# Mutating an antibody Fv against ribosomal protein bS6

The target is small ribosomal subunit protein bS6 from an unclassified member of the Spirochaetota.

Target sequence: MRPYELTVIFPTEEELYRPAKESVSATLKELGGEIVKEDELGERQLAYEIKDRMRGRYVLYVYKLPPEKVIAAEKVFKLETNILKYLFIRAED

Starting Fv, with heavy chain (HC) and light chain (LC) each numbered sequentially: VH: DVQLQESGPGLVKPSQSLSLTCSVTGYNKGTLALWNWIRQFPGNKLEWMGYIGSSGNTYYNPSLKNRVSITRDTSKNQFFLKLNSVTAEDTARYYCTRFLVALDYWGQGTLVTVSA VL: DIVMTQSQKFMSTSVGDRVSITCKASQNVDSYLAWYQQKPGQSPKLLIYSASSRFTGVPDRFTGSGSGTDFTLTINNMKSEDLADYFCQQDYSFPYTFGAGTKLELK

In silico complex, binder last:
Amino acid sequence: MRPYELTVIFPTEEELYRPAKESVSATLKELGGEIVKEDELGERQLAYEIKDRMRGRYVLYVYKLPPEKVIAAEKVFKLETNILKYLFIRAED
Amino acid sequence: DVQLQESGPGLVKPSQSLSLTCSVTGYNKGTLALWNWIRQFPGNKLEWMGYIGSSGNTYYNPSLKNRVSITRDTSKNQFFLKLNSVTAEDTARYYCTRFLVALDYWGQGTLVTVSA
Amino acid sequence: DIVMTQSQKFMSTSVGDRVSITCKASQNVDSYLAWYQQKPGQSPKLLIYSASSRFTGVPDRFTGSGSGTDFTLTINNMKSEDLADYFCQQDYSFPYTFGAGTKLELK
Repeated sequence: MRPYELTVIFPTEEELYRPAKESVSATLKELGGEIVKEDELGERQLAYEIKDRMRGRYVLYVYKLPPEKVIAAEKVFKLETNILKYLFIRAED
Repeated sequence: DVQLQESGPGLVKPSQSLSLTCSVTGYNKGTLALWNWIRQFPGNKLEWMGYIGSSGNTYYNPSLKNRVSITRDTSKNQFFLKLNSVTAEDTARYYCTRFLVALDYWGQGTLVTVSA
Repeated sequence: DIVMTQSQKFMSTSVGDRVSITCKASQNVDSYLAWYQQKPGQSPKLLIYSASSRFTGVPDRFTGSGSGTDFTLTINNMKSEDLADYFCQQDYSFPYTFGAGTKLELK
């Protein structure tokens, strides 16, 4: 069985980044997600400006979550100021 | 287990402000849920009033036209409704709710009557 | 605002029946549709989210179906404890809006 991969881009400022990163983890757990791993991928230049920023801190979350819970997560992630961008990808079978 | 409970005055005079508190227990701090106020009118019609999110961001139903504000006190796990310039048409049962998968947890509701 | 229409305000039914409650959105809401049950004197309870997903603890006799604009809540093998008001609600766009409700009654 393959988990989902979630890539999230946060602001670079530690005081914004750290709480937002932890909030994503907390939200996935609240939805019943089984965390496989979380990788801080570091700060990178963005391909284009997102929410007035040209750089972001990337985190990869690998976890198991039913598709309907992915939709639920997206409903709240899109409203969060300190999430610049997110992408859910189902791992290959 | 997430539990929500509304509190506040049950009777408000016309033209005054309605103020309610929602006390939340059992929730995981940091979760990106939305914290909402919903009201149910006589005749059972439900109206979403607005939310406050984890970052303190708010969004209000345009039908309430600047009469509503939602605030929070994260240290007390509470969020609040203020509705200004009330009339008899604001008489309803007021619920606080959490939105994550949907409006998944509701308080028991508190009846607010607007009467002279 | 997206208008949610539950065309039947009342439905008469019997224990053991299969009951279908419909909800129509005035515009596409994809699968961003929830169903709530409200018994007299109680707050609404979430039954179905994302059109077809049962919330925790909801019996499997409750099923949701549909997408886009047309949605159905089906109760298989109706039980007396299922007598309640049922509301649909879209969470596709703000403001979130509810149907006017469908009340199930015994024949």

All structures and binding changes described here are computed predictions, not experimental observations.

## HC F99I

The F99I variant is predicted to lose affinity relative to the starting design. In CDR-H3, HC Phe99 lies against target Lys75, whereas isoleucine only grazes target Val76. A flat ring can cover the long hydrocarbon stem of a lysine, and the shorter, branched side chain probably lacks that reach. Phenylalanine stays.

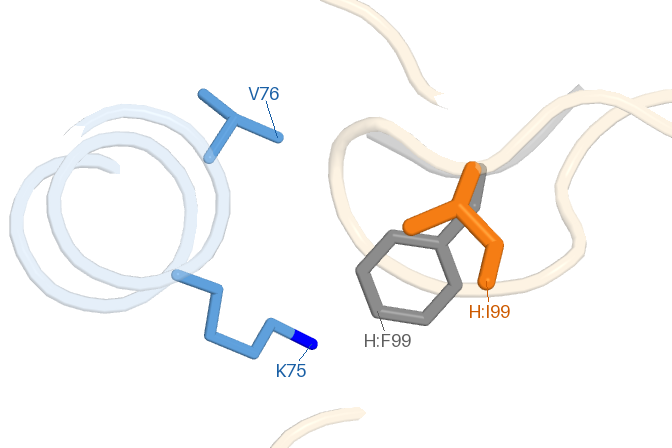
HC F99I is shown with the old side chain in gray, the new one in orange, and target Lys75 and Val76 in blue. Throughout, dashed lines are the polar contacts of just the one model drawn; a bond that most other predictions lack is treated as absent in the text.

## HC K29M

The predicted effect of K29M on binding, judged against the starting design, is a large reduction. HC Lys29, in CDR-H1, makes only glancing contact with target Ala26, and the methionine variant cannot be placed reliably on the target. So small a contact does not explain the loss. Lysine is kept.

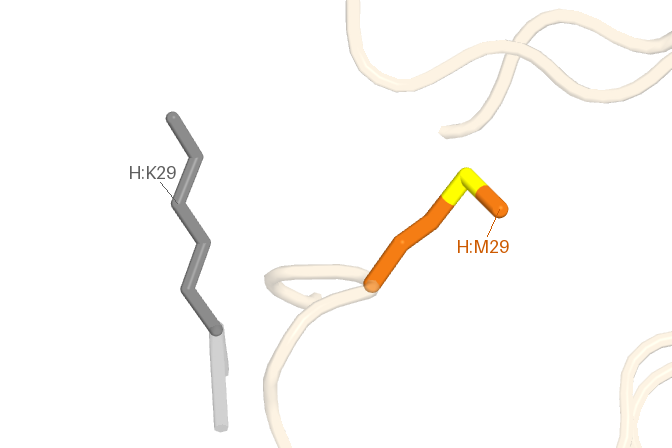
HC K29M is laid onto the earlier design's pose, with no target residue near enough to draw.

## HC R98L/LC S53N

Think of R98L/S53N as a downgrade to predicted binding. At the base of CDR-H3, HC Arg98 forms a salt bridge with target Glu30, while leucine finds no lasting partner. In CDR-L2, LC Asn53 rests against target Glu68 just as serine does. Nearby, HC Leu100 loses target Val76 and HC Val101 loses target Lys69, although CDR-H1 gains contacts. The mutations come together, so neither can be blamed alone, and both are dropped.

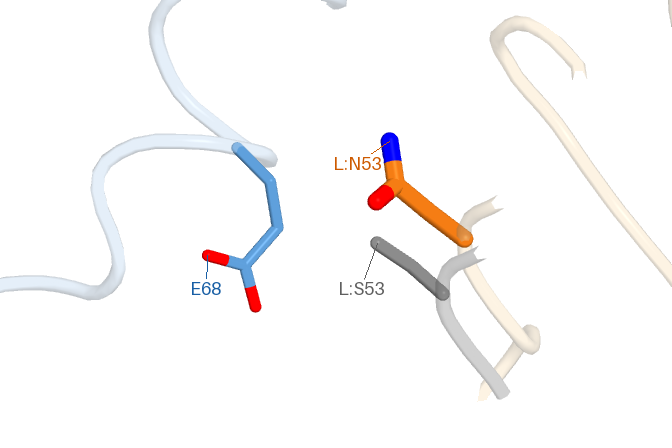
LC S53N appears beside target Glu68.

## LC F94P

The F94P variant is expected to bind more weakly than the starting design. LC Phe94, in CDR-L3, covers target Leu79, a natural pairing of nonpolar groups. Proline gives up that contact, and LC Asp91 no longer fits closely against target Lys75. Uncovering the leucine is a likely cost, and proline may also reshape the loop. The mutation is discarded.

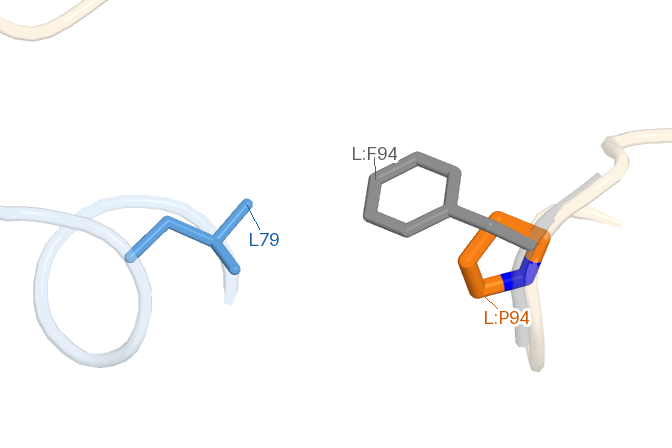
LC F94P is drawn with target Leu79.

## HC L100Y

Judged against the starting design, the computed effect of L100Y is a steep reduction in binding. HC Leu100, in CDR-H3, nestles among target Glu30, Leu31 and Val76, bridging two helical stretches. With tyrosine, the bound arrangement becomes uncertain. One plausible reading is that the space suits leucine but cannot take a longer ring with a polar tip. Leucine remains.

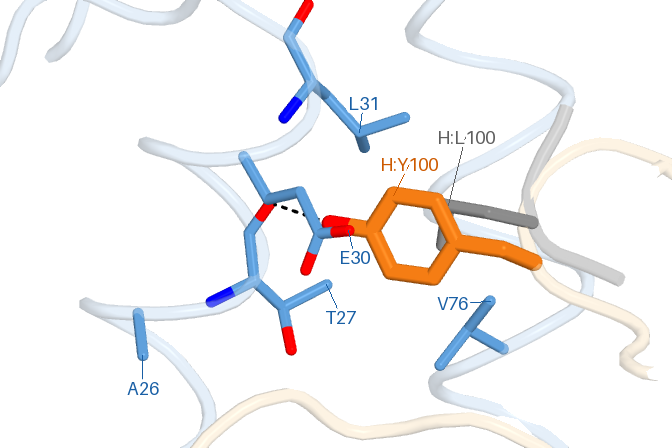
HC L100Y is shown among target Ala26, Thr27, Glu30, Leu31 and Val76.

## HC S55Y

Think of S55Y as a major downgrade to modelled binding. HC Ser55, in CDR-H2, hydrogen bonds to target Glu80, a loop residue. Tyrosine leans against the same glutamate but does not make the bond. A carboxylate is probably better served by a well-placed hydroxyl than by the bulk of a ring, and serine stays.

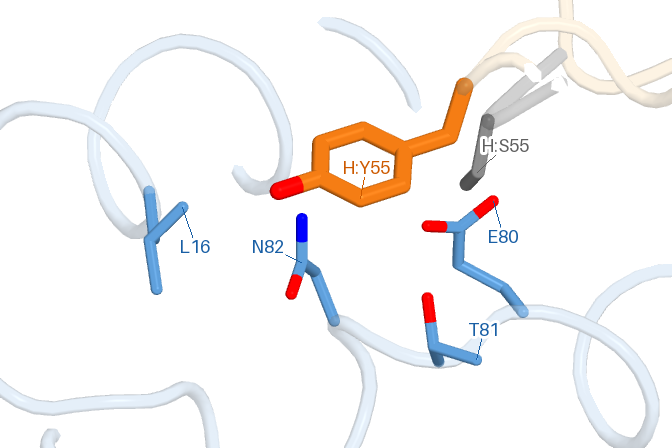
HC S55Y is seen with target Leu16, Glu80, Thr81 and Asn82.

## HC L32V

The L32V variant is predicted to lose much of the starting design's affinity. HC Leu32, in CDR-H1, sits among target Ser23, Val76, Phe77 and Glu80, with a backbone hydrogen bond to target Thr27. Valine keeps all these partners and even adds close contact with the threonine, so the contacts alone do not account for the result. Perhaps a shorter side chain, branched nearer the backbone, fills the space less well. Leucine is retained.

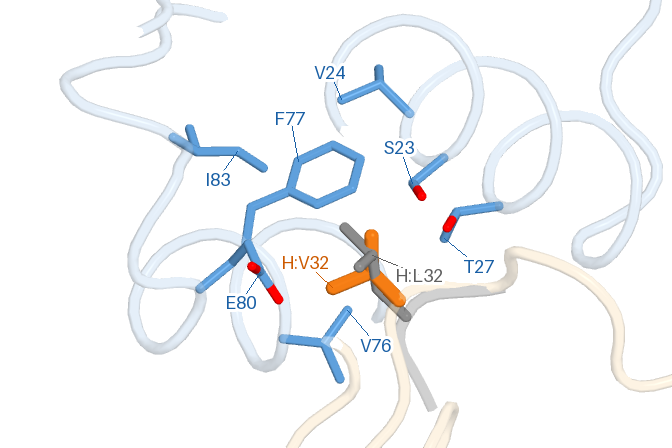
HC L32V is drawn with target Ser23, Val24, Thr27, Val76, Phe77, Glu80 and Ile83.

## LC Y49R

The expected effect of Y49R, compared with the starting design, is a large drop in binding. LC Tyr49 is a framework residue that lies across target Glu68 and Lys69. Arginine could in principle pair with the glutamate, but this variant yields no trustworthy bound structure. Losing the ring's broad surface may be the problem, possibly made worse by a positive charge near the lysine. Tyrosine stays.

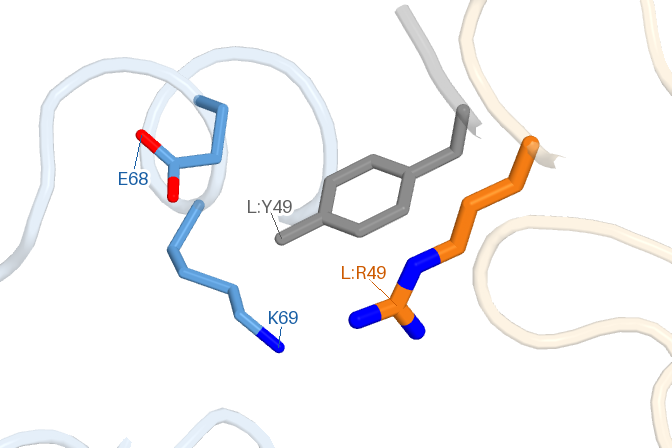
LC Y49R appears with target Glu68 and Lys69.

## LC F94N

Think of F94N as a severe downgrade to predicted binding. Like proline, asparagine fails to hold the contact that LC Phe94 makes with target Leu79. Target Lys75 also loses its hydrogen bond with the HC Val101 backbone and its close fit with LC Asp91. A new hydrogen bond from HC Ser55 to target Thr81 evidently does not compensate. Both replacements suggest that the phenylalanine supports neighboring contacts as well as its own, and it is kept.

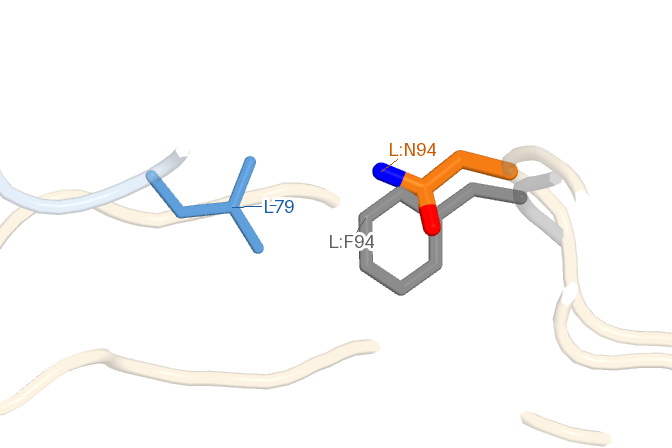
LC F94N is shown next to target Leu79.

## HC R98Q

The R98Q variant is expected to keep roughly the affinity of the starting design. Glutamine gives up the HC Arg98 salt bridge with target Glu30 and makes no consistent contact of its own. HC Thr31 gains target Thr27, while HC Val101 loses target Lys69 and LC Tyr49 loses target Glu68.

The salt bridge therefore seems dispensable, perhaps because pairing the charges only just repays the cost of taking them from water. Its loss alone is unlikely to explain the earlier R98L/S53N result. With no gain, the mutation is not carried forward.

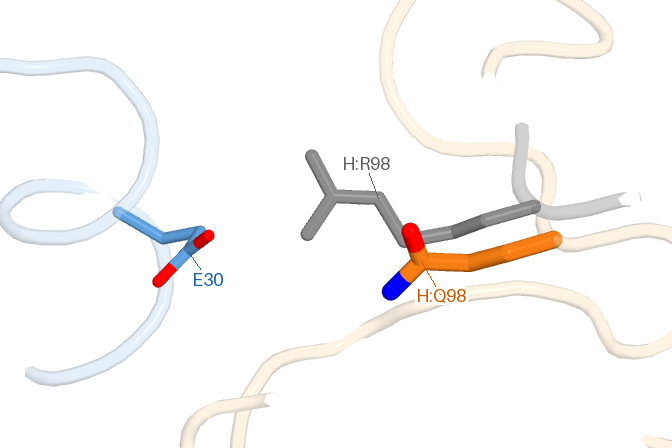
HC R98Q is drawn beside target Glu30.

## LC Y49N

The modelled effect of Y49N on binding, judged against the starting design, is a reduction. Asparagine does not maintain the contacts of LC Tyr49 with target Glu68 and Lys69, and HC Val101 also parts from that lysine. Neither a short amide nor a long cation replaces the tyrosine, which points to the value of its ring. The starting design is still the best design so far.

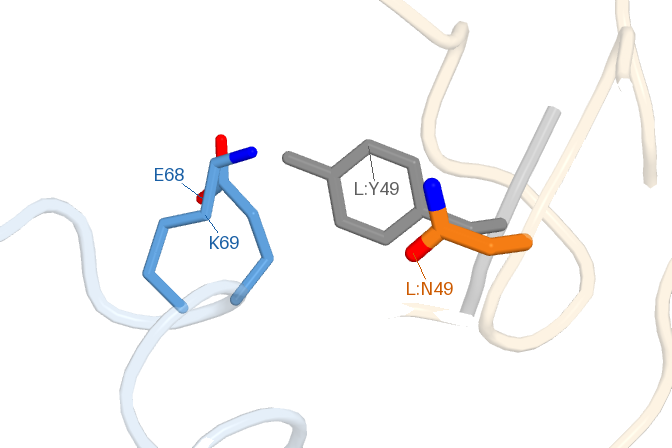
LC Y49N is seen with target Glu68 and Lys69.

## HC L100E

Think of L100E as a large downgrade to computed binding. The variant has no dependable bound arrangement, so any explanation must come from the surroundings of HC Leu100. Glutamate would bring a negative charge next to target Glu30 and against the nonpolar target residues Leu31 and Val76. Repulsion and burial of the charge are both likely penalties. Leucine is kept.

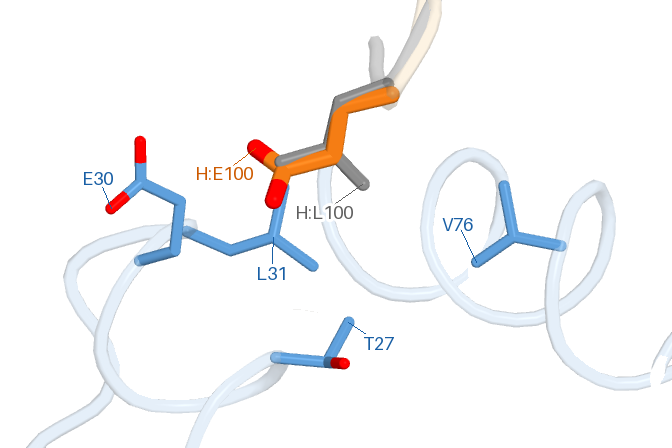
HC L100E is laid onto the earlier design's pose, with target Thr27, Glu30, Leu31 and Val76.

## HC T31S

The T31S variant is predicted to gain affinity over the starting design. In CDR-H1, HC Thr31 rests against target Glu30, whereas serine settles against target Ala26 and Thr27. HC Phe99 also picks up target Val76. Serine keeps the hydroxyl and sheds a methyl group, which may let the loop sit more comfortably on the helix. This becomes the best design so far.

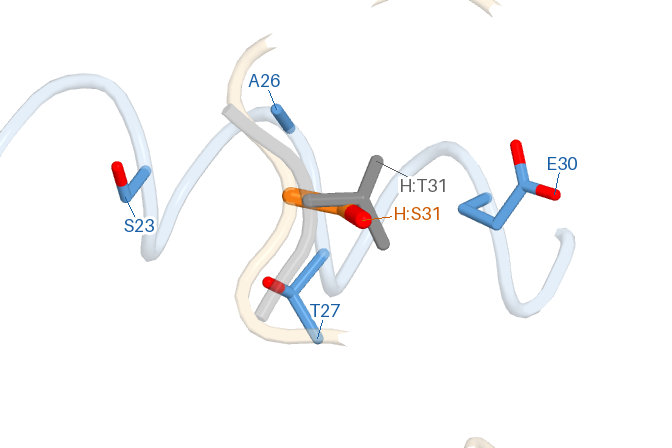
HC T31S is shown with target Ser23, Ala26, Thr27 and Glu30.

## HC F99V

The predicted effect of F99V, judged against the T31S design, is a reduction in binding. HC Phe99 now spans target Lys75 and Val76, but valine merely brushes the latter. LC Asp91 also loses its close fit against target Lys75. As with isoleucine, a small branched side chain seems unable to cover what the ring covers. The mutation is dropped.

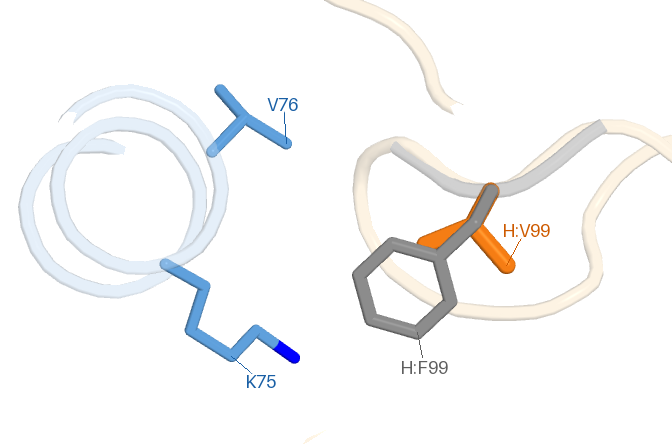
HC F99V appears with target Lys75 and Val76.

## HC G30K/Y59D

Think of G30K/Y59D as an upgrade to predicted binding over the T31S design. In CDR-H1, HC Gly30 offers only a backbone hydrogen bond to target Ser23. Lysine preserves it and adds a salt bridge with target Glu22. HC position 59, in CDR-H2, has no persistent target contact as either tyrosine or aspartate. The new charge pair is a plausible contributor, but neither mutation is tested alone, so the credit cannot be assigned. Both join T31S in the best design so far.

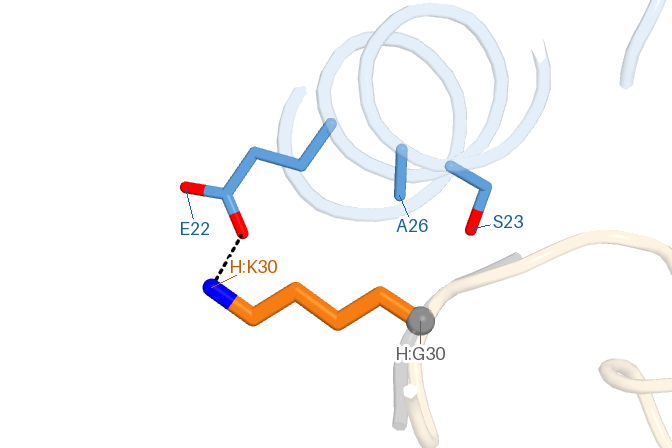
HC G30K is drawn with target Glu22, Ser23 and Ala26.

## HC S31F/S55N

The S31F/S55N variant is expected to bind far more weakly than the best design so far. In that design, HC Ser31 only skims target Ser23, Ala26 and Thr27, while phenylalanine presses against target Ala26, Thr27 and Glu30. HC Asn55 hydrogen bonds to target Glu80, as serine does, and adds close contact with it.

These extra contacts do not explain the loss. Crowding is possible at either site, since larger side chains have fared worse than serine at both, but the two effects cannot be separated. Both serines stay.

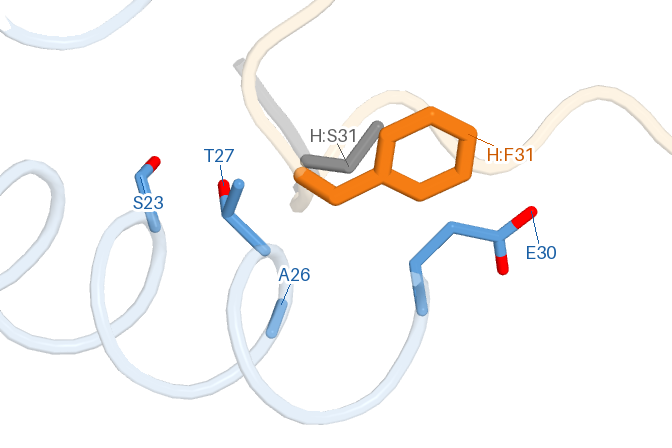
HC S31F is seen with target Ser23, Ala26, Thr27 and Glu30.

## HC L100W

The computed effect of L100W, judged against the best design so far, is a sharp reduction in binding. HC Leu100 still contacts target Glu30, Leu31 and Val76, and the tryptophan variant cannot be positioned with confidence. Tryptophan is largely nonpolar, so hydrophobicity alone appears insufficient. Together with the tyrosine and glutamate results, this suggests a site that needs both modest size and nonpolar character. Leucine remains.

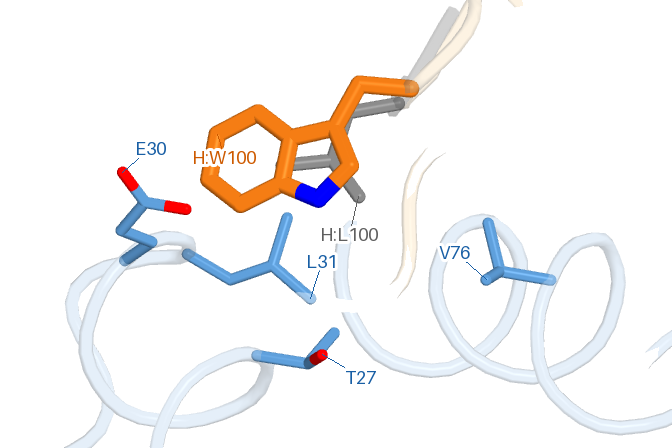
HC L100W is shown among target Thr27, Glu30, Leu31 and Val76.

## HC S54V

Think of S54V as an upgrade to modelled binding over the best design so far. HC Ser54, in CDR-H2, only brushes target Glu80, and valine makes similarly light contact with target Ser23 and Glu80. The clearer changes are in CDR-H1, where HC Lys30 now lies against target Glu22 and HC Leu32 fits closely against target Val24 and Thr27. Valine may therefore act indirectly, by helping to seat the neighboring loop. The mutation is kept.

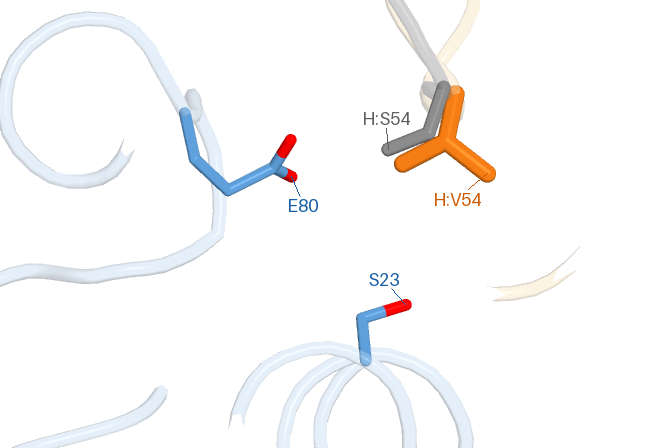
HC S54V appears with target Ser23 and Glu80.

## HC G30K/T31S/S54V/Y59D together

The best design overall carries these four HC mutations and an unchanged LC. It is predicted to bind far better than the starting design, and its interface is modelled with confidence. In this complex, HC Ser31 hydrogen bonds to target Glu30.

Final sequence: VH: DVQLQESGPGLVKPSQSLSLTCSVTGYNKKSLALWNWIRQFPGNKLEWMGYIGVSGNTDYNPSLKNRVSITRDTSKNQFFLKLNSVTAEDTARYYCTRFLVALDYWGQGTLVTVSA VL: DIVMTQSQKFMSTSVGDRVSITCKASQNVDSYLAWYQQKPGQSPKLLIYSASSRFTGVPDRFTGSGSGTDFTLTINNMKSEDLADYFCQQDYSFPYTFGAGTKLELK

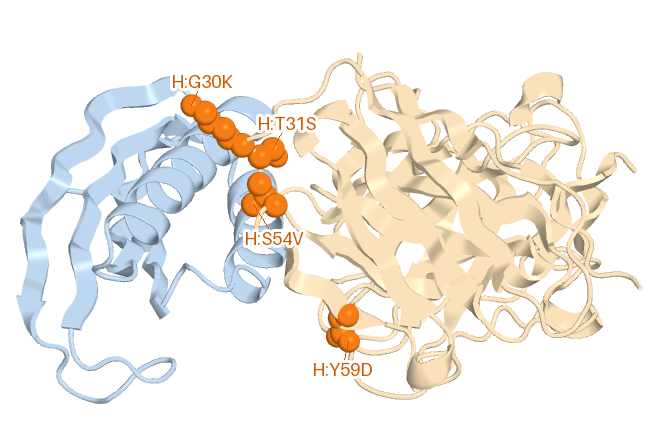
The whole final complex is shown with the target in pale blue, the binder in pale orange and the mutated side chains as orange spheres.

## What this target wants from a binder

The predictions favor a closely fitted nonpolar center. Leucines at HC 32 and HC 100 both meet target Val76, and each also reaches the helix that runs from target Glu22 to Leu31. Around them, aromatic rings are preferred over every replacement tried: HC Phe99 on target Lys75 and Val76, LC Phe94 on target Leu79, and LC Tyr49 on target Glu68.

For polar contacts, the predictions favor serine at HC 31 and HC 55, facing target Glu30 and Glu80 respectively. They also favor valine at HC 54 and a lysine at HC 30 that reaches target Glu22, though the lysine is tested only alongside HC Asp59. The salt bridge from HC Arg98 appears optional, since glutamine does about as well. LC Asp91 and the HC Val101 backbone engage target Lys75 in both the starting and final designs, but neither position is tested directly.

The changes to avoid, according to the predictions, are a bulky ring or negative charge at HC 100, shortening HC Leu32 to valine, removing any of the three aromatic rings, and placing tyrosine at HC 55 or enlarging HC 31 and HC 55 together. Methionine in place of HC Lys29 is also strongly disfavored, even though that lysine hardly meets the target.